# Designing a minibinder against a DUF3467 protein from Weissella minor

The site on this DUF3467 domain-containing protein from Weissella minor poses a mixed chemical problem. Methionines and aromatic rings lie among polar side chains on a helical surface, beside a strand with backbone groups available for hydrogen bonding. A binder has to cover the greasy parts without leaving buried polar groups unpaired.

Target sequence: MGMKIEKTTQFSADLKIDEESTSFVTFSGTVDADGKPNVNFYISDMAIYMAHTNEFMSAFTKFQSEVFDYSNEMLKKETPSKEA

Starting minibinder, 93 residues: DDELDEVLQEIIQLIGFAWVLIGAYKYSPDDEDVKVRVQVGNFSANASKKELKEKARKALEKARELIKENGIDDAEVYRLAKQVIKALEALED

This is the structural model for those sequences.
Amino acid sequence: MGMKIEKTTQFSADLKIDEESTSFVTFSGTVDADGKPNVNFYISDMAIYMAHTNEFMSAFTKFQSEVFDYSNEMLKKETPSKEA
Amino acid sequence: DDELDEVLQEIIQLIGFAWVLIGAYKYSPDDEDVKVRVQVGNFSANASKKELKEKARKALEKARELIKENGIDDAEVYRLAKQVIKALEALED
């Protein structure tokens, strides 16, 4: 019997028109202990989304890059060189 | 119209799913033993780099089918799909 402590890094963001508005898109992402990424979004207000698709595309691109960049850095650290 | 909103959500989720798959393709190592999990709404994949491009293509094809079947006439949906199709085509040699 043993214990393995695993870490999962979570990413989250809300896309809003302004601070006083509720979000019209939510982003979530994770990178687990193996470095495997997961990215998701949900549109909570379709009409607002359809009026702001450029903002969505920019935010989504940035969010996805943050999650995958972190995942790649973890995979590099945990994949030792085998070229001995 | 709740029915229309649900169809639009599904179409946008498929387009976004394709775009996440394209991102995963760009960041994944060229190693068939490494799989990346992607989920957008109800759409998911667990795939290696070589599988990700084709899955993105299939997601866009399904989105196109839904657009046609439901008579979606919305310039923003078409523009979003075009941007992702262009990103996919930039990956192909």
């Amino acid at each position: 019997m043993g214990m393995k402590i695993e870490k999962t890094t979570q990413f989250s963001a809300d896309l809003k028109i302004d601070e006083e508005s509720t979000s019209f898109v939510t982003f979530s992402g994770t990178v687990d202990a193996d470095g495997k990424p997961n990215v998701n979004f949900y549109i909570s207000d379709m009409a607002i989304y359809m009026a702001h698709t450029n903002e969505f595309m920019s935010a989504f691109t940035k969010f996805q890059s943050e999650v995958f960049d972190y995942s790649n850095e973890m995979l590099k650290k945990e994949t030792p060189s085998k070229e001995a | 119209d709740d029915e229309l909103d649900e169809v639009l959500q599904e179409i946008i989720q498929l387009i976004g799913f394709a775009w996440v798959l394209i991102g995963a393709y760009k960041y994944s190592p060229d190693d068939e033993d490494v799989k990346v999990r992607v989920q957008v709404g109800n759409f998911s994949a667990n795939a290696s780099k070589k599988e990700l491009k084709e899955k993105a293509r299939k997601a866009l094809e399904k989105a196109r089918e839904l657009i046609k079947e439901n008579g979606i006439d919305d310039a923003e949906v078409y523009r979003l799909a075009k941007q992702v199709i262009k990103a996919l085509e930039a990956l192909e040699d």

All structures and outcomes here were computed, and none was checked by experiment. Each candidate was made from, and compared with, the best design up to that point, called the template.

## 1. Y27K

Y27K left predicted affinity about the same. In the binder's first helix, Tyr27 had packed on target Phe68 and hydrogen-bonded through its backbone to Asn72. Lysine kept both contacts, touched Ser65 and formed a salt bridge with Asp69. The charge pair may only have offset the loss of the ring, and the template stayed unchanged.

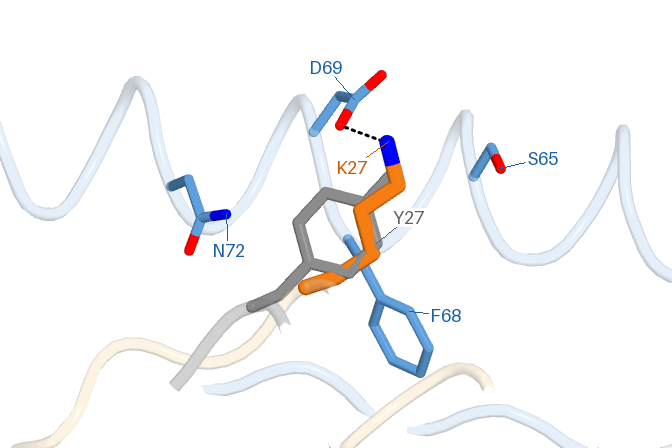
Y27K beside target Ser65, Phe68, Asp69 and Asn72, with the old side chain gray, the new one orange and target residues blue. Here and below, any dashes link polar atoms that lie close in one sampled model; some don't hold up in repeat predictions, and the text doesn't count them.

## 2. K35W

With K35W, predicted affinity was lower. Lys35, in a binder loop, had only grazed target Lys36, and the tryptophan variant could not be placed on the target with confidence. So faint a contact does not explain the decline. The substitution was dropped.

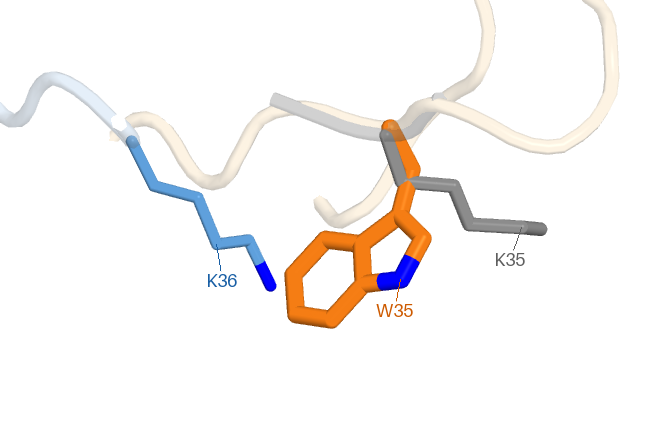
K35W near target Lys36, with the variant laid onto the earlier pose.

## 3. S28Y

S28Y gave higher predicted affinity. Ser28, in the loop after the binder's first helix, had made no stable contact. Tyrosine packed against target Phe68, Asn72 and Leu75 and hydrogen-bonded to Ser71. A ring tipped with a hydroxyl plausibly suits this patch, where nonpolar and polar side chains sit together. Packing also shifted at the helix's other end, around target Tyr42, Met46 and Met50. This candidate became the template.

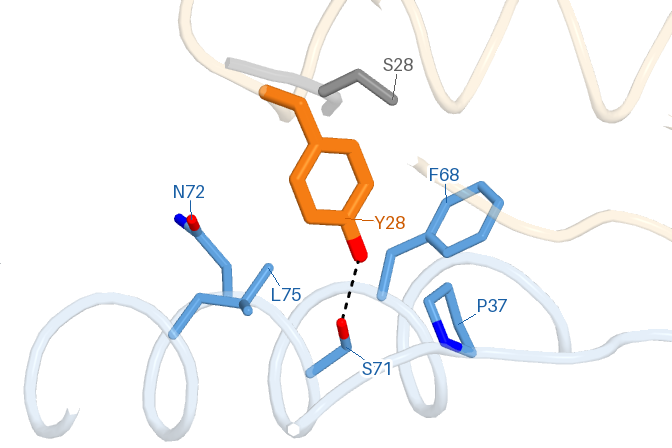
S28Y with target Pro37, Phe68, Ser71, Asn72 and Leu75.

## 4. Y27K/D33G

For Y27K/D33G, predicted affinity was higher. In this template, binder Tyr27 had packed on target Ser65, Phe68 and Asp69 and hydrogen-bonded to the aspartate. Lysine retained Phe68, made a salt bridge with Asp69 and bonded through its backbone to Asn72. Binder loop residue Asp33 had brushed target Lys82, whereas glycine had no steady partner.

Since Y27K had been neutral earlier, the gain could reflect the glycine, the neighboring Tyr28 or their combination with lysine. Both substitutions were carried forward.

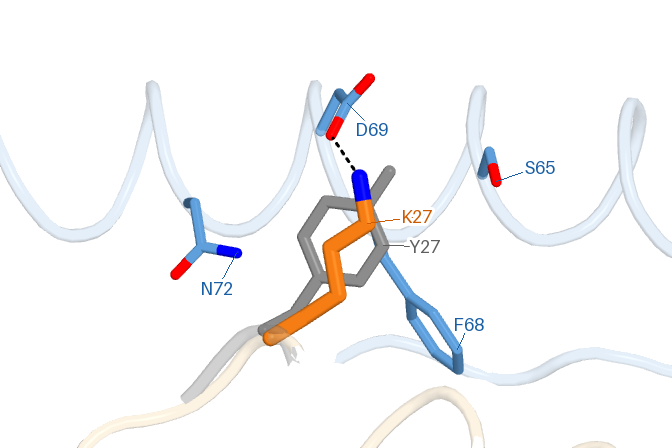
Y27K with target Ser65, Phe68, Asp69 and Asn72.

## 5. V40F

V40F raised predicted affinity. On the binder's first strand, Val40 had touched only target Phe41. Phenylalanine reached Val39, Asn40, Phe41 and Phe60, probably filling hydrophobic space between the target's strand and helix. Binder Gln39 gained a backbone hydrogen bond with target Pro37, and binder Val38 met Phe68, although binder Gly41 lost its bond to Asn40. Phe40 joined the template.

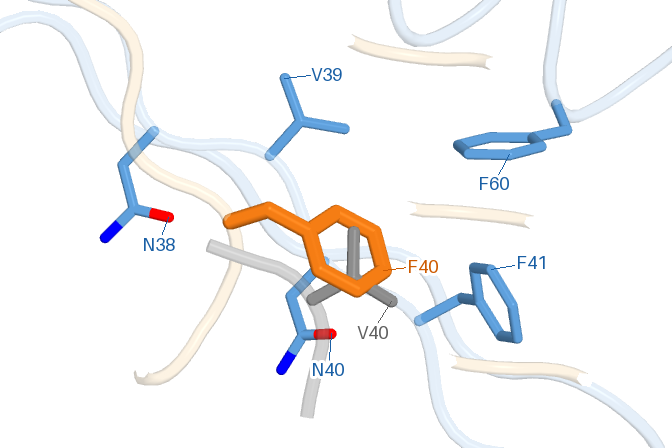
V40F among target Asn38, Val39, Asn40, Phe41 and Phe60.

## 6. G23Q

Predicted affinity was much lower with G23Q. Gly23, in the binder's first helix, had made glancing contact with target Gln64 and Phe68, and the glutamine variant yielded no reliable pose. A longer side chain may be awkward to fit where the helices approach, though that remains an inference. Glycine was retained.

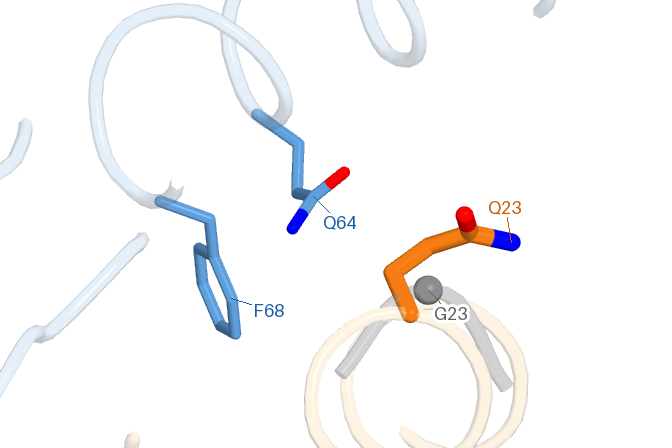
G23Q near target Gln64 and Phe68.

## 7. A24Y/Y28L/P29R

A24Y/Y28L/P29R lowered predicted affinity sharply. Tyrosine at binder helix position 24 packed on target Phe68, as alanine had. In the following loop, Leu28 kept none of Tyr28's contacts with target Pro37, Phe68, Ser71, Asn72 and Leu75, and Arg29 found no partner where proline had skimmed Asn72. Backbone bonds from binder Lys27 and Gln39 also disappeared. Losing Tyr28 is a likely contributor, but the three effects were not separated. None was kept.

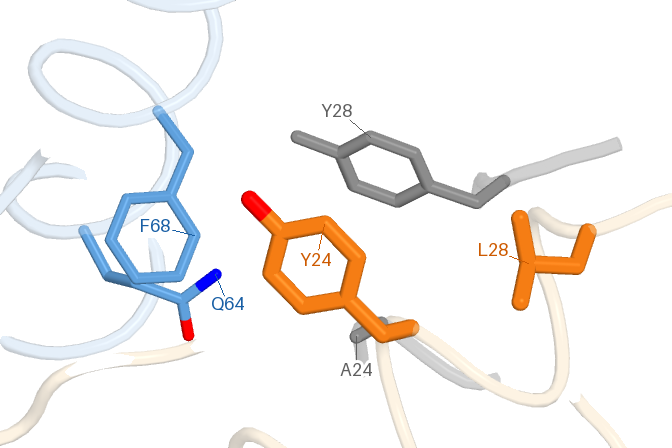
Y28L and A24Y near target Gln64 and Phe68, with the old binder laid onto the new pose.

## 8. D5E/K27Q/E76N

The D5E/K27Q/E76N candidate had far lower predicted affinity. Early in the binder's first helix, Glu5 packed on target Met46 just as aspartate had. Gln27 reduced the salt bridge with Asp69 to a neutral hydrogen bond and lost Ser65. In the third helix, Asn76 still touched target Thr53 but bonded to the backbone of Met50 instead.

Binder Gln13 and Gln39 also lost bonds to the backbone of target Phe41 and Pro37. Several polar losses may have added up, and the template stood.

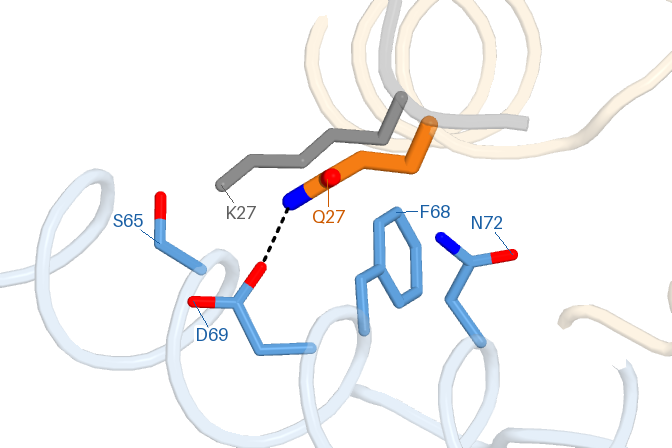
K27Q with target Ser65, Phe68, Asp69 and Asn72.

## 9. E76P

E76P brought a large fall in predicted affinity. Binder Glu76 had hydrogen-bonded to target Thr53, while proline could only pack against it and Met50. The bonds from binder Trp19 to Thr61 and binder Arg79 to Asn54 went too. Proline lacks both a polar side chain and a backbone NH, so it may have unsettled the third helix as well as removing a bond. It was not adopted.

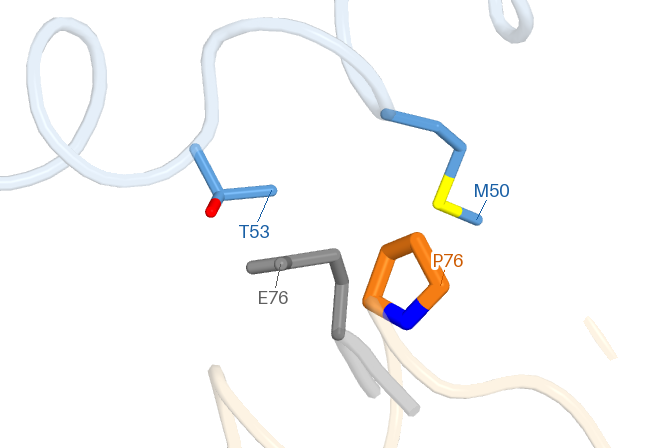
E76P against target Met50 and Thr53.

## 10. V38E/Q39E

After V38E/Q39E, predicted affinity was essentially unchanged. On the binder's first strand, Val38 had packed on target Phe68. Gln39 had touched Asn38, hydrogen-bonded to Lys36 and paired with the backbone of Pro37 and Val39. Neither glutamate held a steady contact, and binder Tyr28 and Phe40 lost some packing. The contacts do not explain why this cost so little. The template remained as it was.

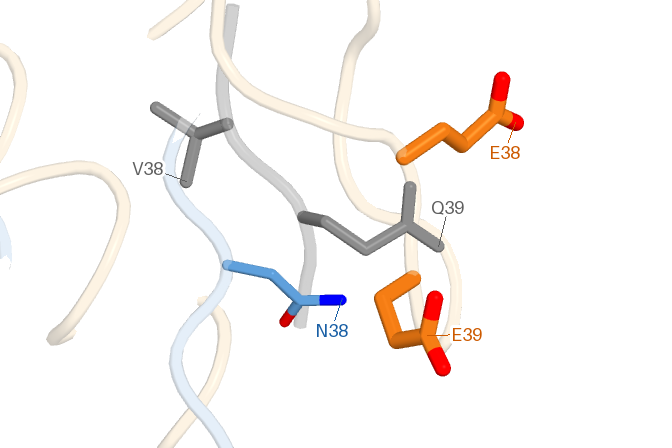
Q39E and V38E near target Asn38, with the old binder laid onto the new pose.

## 11. V20T

V20T made no appreciable difference to predicted affinity. Val20, in the binder's first helix, had packed on target Val39 and Phe60. Threonine only lightly touched those two, Gln64 and Phe68. Its similar branched shape may make it tolerable at this border between greasy and polar surface. Valine stayed.

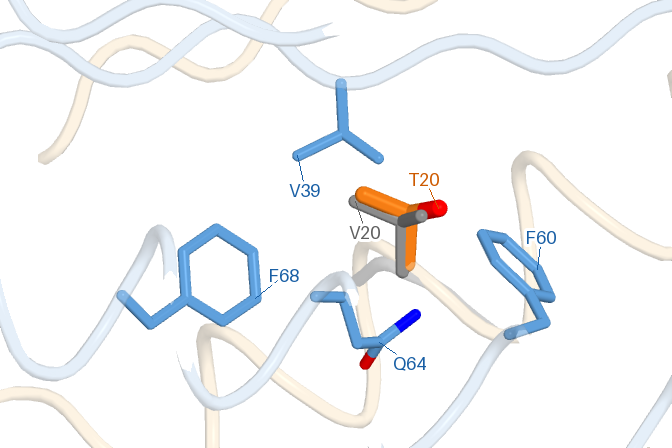
V20T with target Val39, Phe60, Gln64 and Phe68.

## 12. E76W

With E76W, predicted affinity was far lower. Tryptophan gave up the binder's hydrogen bond to target Thr53 and packed on Ile43, Met46, Tyr49 and Met50. Binder Gly41 regained its bond to Asn40, but binder Asp5, Leu8 and Gln9 lost their packing on Met46, Met50 and Tyr42. The indole seems to have competed with the first helix for that surface while sacrificing a polar anchor. It was discarded.

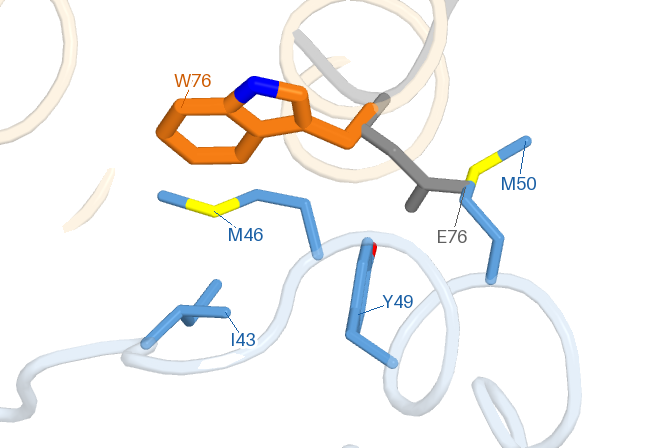
E76W with target Ile43, Met46, Tyr49 and Met50, with the old binder laid onto the new pose.

## 13. G16A

G16A cut predicted affinity substantially. Gly16, in the binder's first helix, had lain at the edge of contact with target Phe41 and Phe60. Alanine packed on Phe41 alone, and binder Val77 lost touch with Met50. These small changes do not account for so large a drop. The template was unchanged.

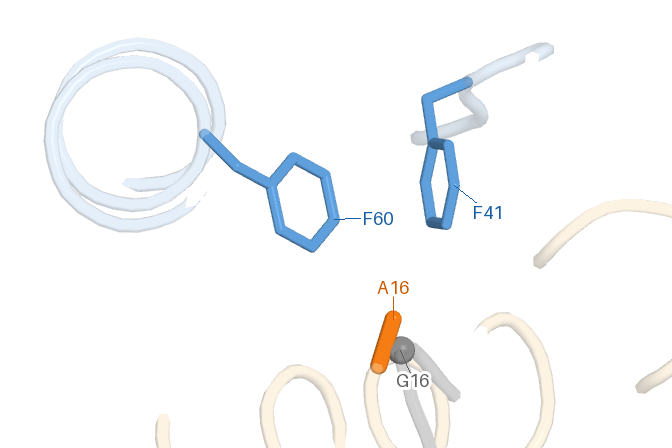
G16A beside target Phe41 and Phe60.

## 14. L14A/G16M/V34K

Predicted affinity was higher for L14A/G16M/V34K. Position 14, in the binder's first helix, made no steady target contact before or after. Met16 packed on target Phe41, Phe56, Met57 and Phe60, a cluster that glycine had hardly reached. In the binder loop, Lys34 hydrogen-bonded to target Thr79, where valine had had no partner. Binder Val20 gained Gln64, while Trp19 lost Phe60 and Val77 lost Met50.

A long, flexible methionine may fill space that alanine could not reach, but its share of the gain was not isolated. All three substitutions entered the template.

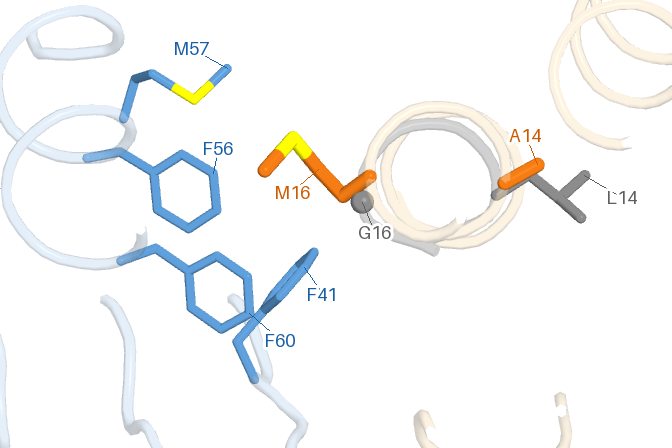
G16M and L14A, with target Phe41, Phe56, Met57 and Phe60.

## 15. V20T/G23Q/E76P

V20T/G23Q/E76P resulted in lower predicted affinity. Binder Thr20 exchanged valine's packing on target Val39, Phe60 and Gln64 for a hydrogen bond to Gln64 and contact with Phe68. Gln23 packed on Gln64, so a side chain could be accommodated there in this setting. Pro76 kept Met50 but lost Thr53, and binder Arg79 again lost Asn54.

Binder Trp19 also gained a bond to Gln64. The new contacts there may have softened the cost of two substitutions that had each fared much worse alone, though the template also differed. The candidate was set aside.

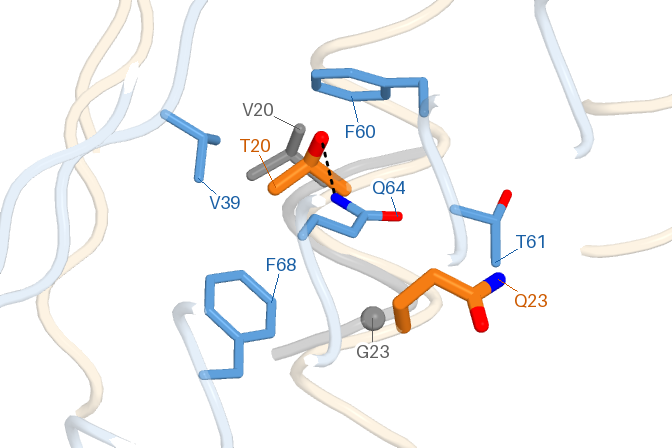
V20T and G23Q with target Val39, Phe60, Thr61, Gln64 and Phe68.

## 16. D31F/K35L/E76P

For D31F/K35L/E76P, predicted affinity was much lower. In the binder loop, Phe31 gained packing on target Thr79, while Leu35, like lysine before it, had no stable contact. Pro76 again lost Thr53. Hydrogen bonds from binder Gln13, Lys27 and Gly41 to target Phe41, Asn72 and Val39 also vanished. Proline is the main suspect given its result alone, although the loop substitutions may have contributed. None was carried forward.

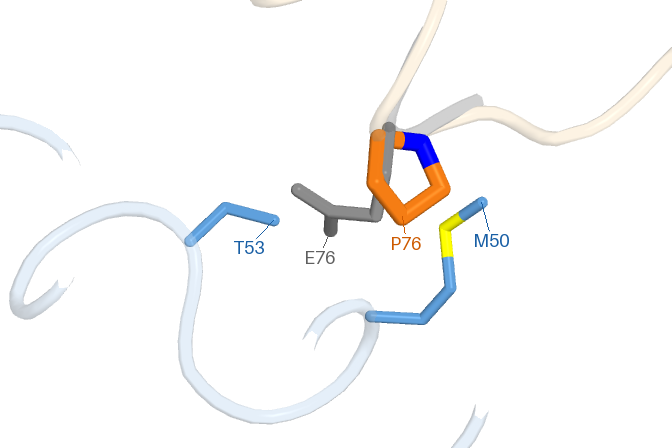
E76P beside target Met50 and Thr53.

## The resulting design

Candidate 14 was the best overall, carrying L14A/G16M/Y27K/S28Y/D33G/V34K/V40F. Its interface was modelled with confidence, and its predicted affinity was far higher than that of the starting design.

Final sequence: DDELDEVLQEIIQAIMFAWVLIGAYKKYPDDEGKKVRVQFGNFSANASKKELKEKARKALEKARELIKENGIDDAEVYRLAKQVIKALEALED

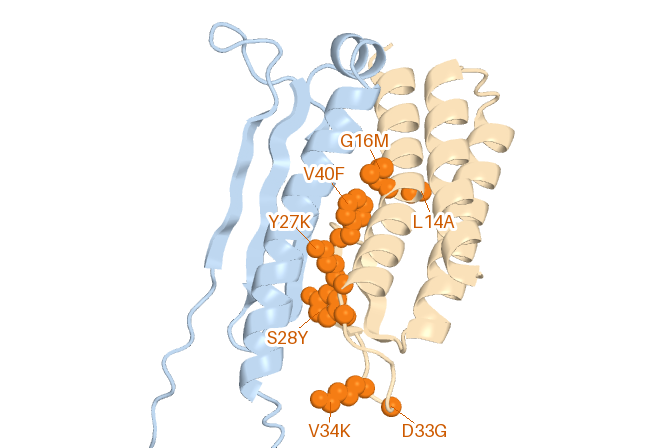
The whole final complex, with the target pale blue, the binder pale orange and side chains that differ from the start shown as orange spheres.

## What the target wants from a binder

The predictions favored hydrophobic coverage by the binder's first helix, with Leu8 and Ile12 around target Met46, Met16 in the cluster around Phe41 and Phe60, and Trp19 on Met57. The clearest single gains came from aromatic side chains: binder Phe40 against the target strand, and Tyr28 beside target Phe68, with a hydrogen bond to Ser71.

Polar partners bordered this core. The favored design paired binder Glu76 and Arg79 with target Thr53 and Asn54, and binder Gln13 with the backbone of Phe41. Binder Lys27 met Asp69 and Lys34 met Thr79, though these lysines, like Met16, improved the prediction only alongside other substitutions.

Binder positions 20, 38 and 39 tolerated the polar replacements tried. The predictions argued against replacing Glu76, especially with proline or tryptophan, and against alanine at 16, glutamine at 23 and tryptophan at 35. Added packing was a poor trade whenever it came at the expense of the hydrogen bond to target Thr53.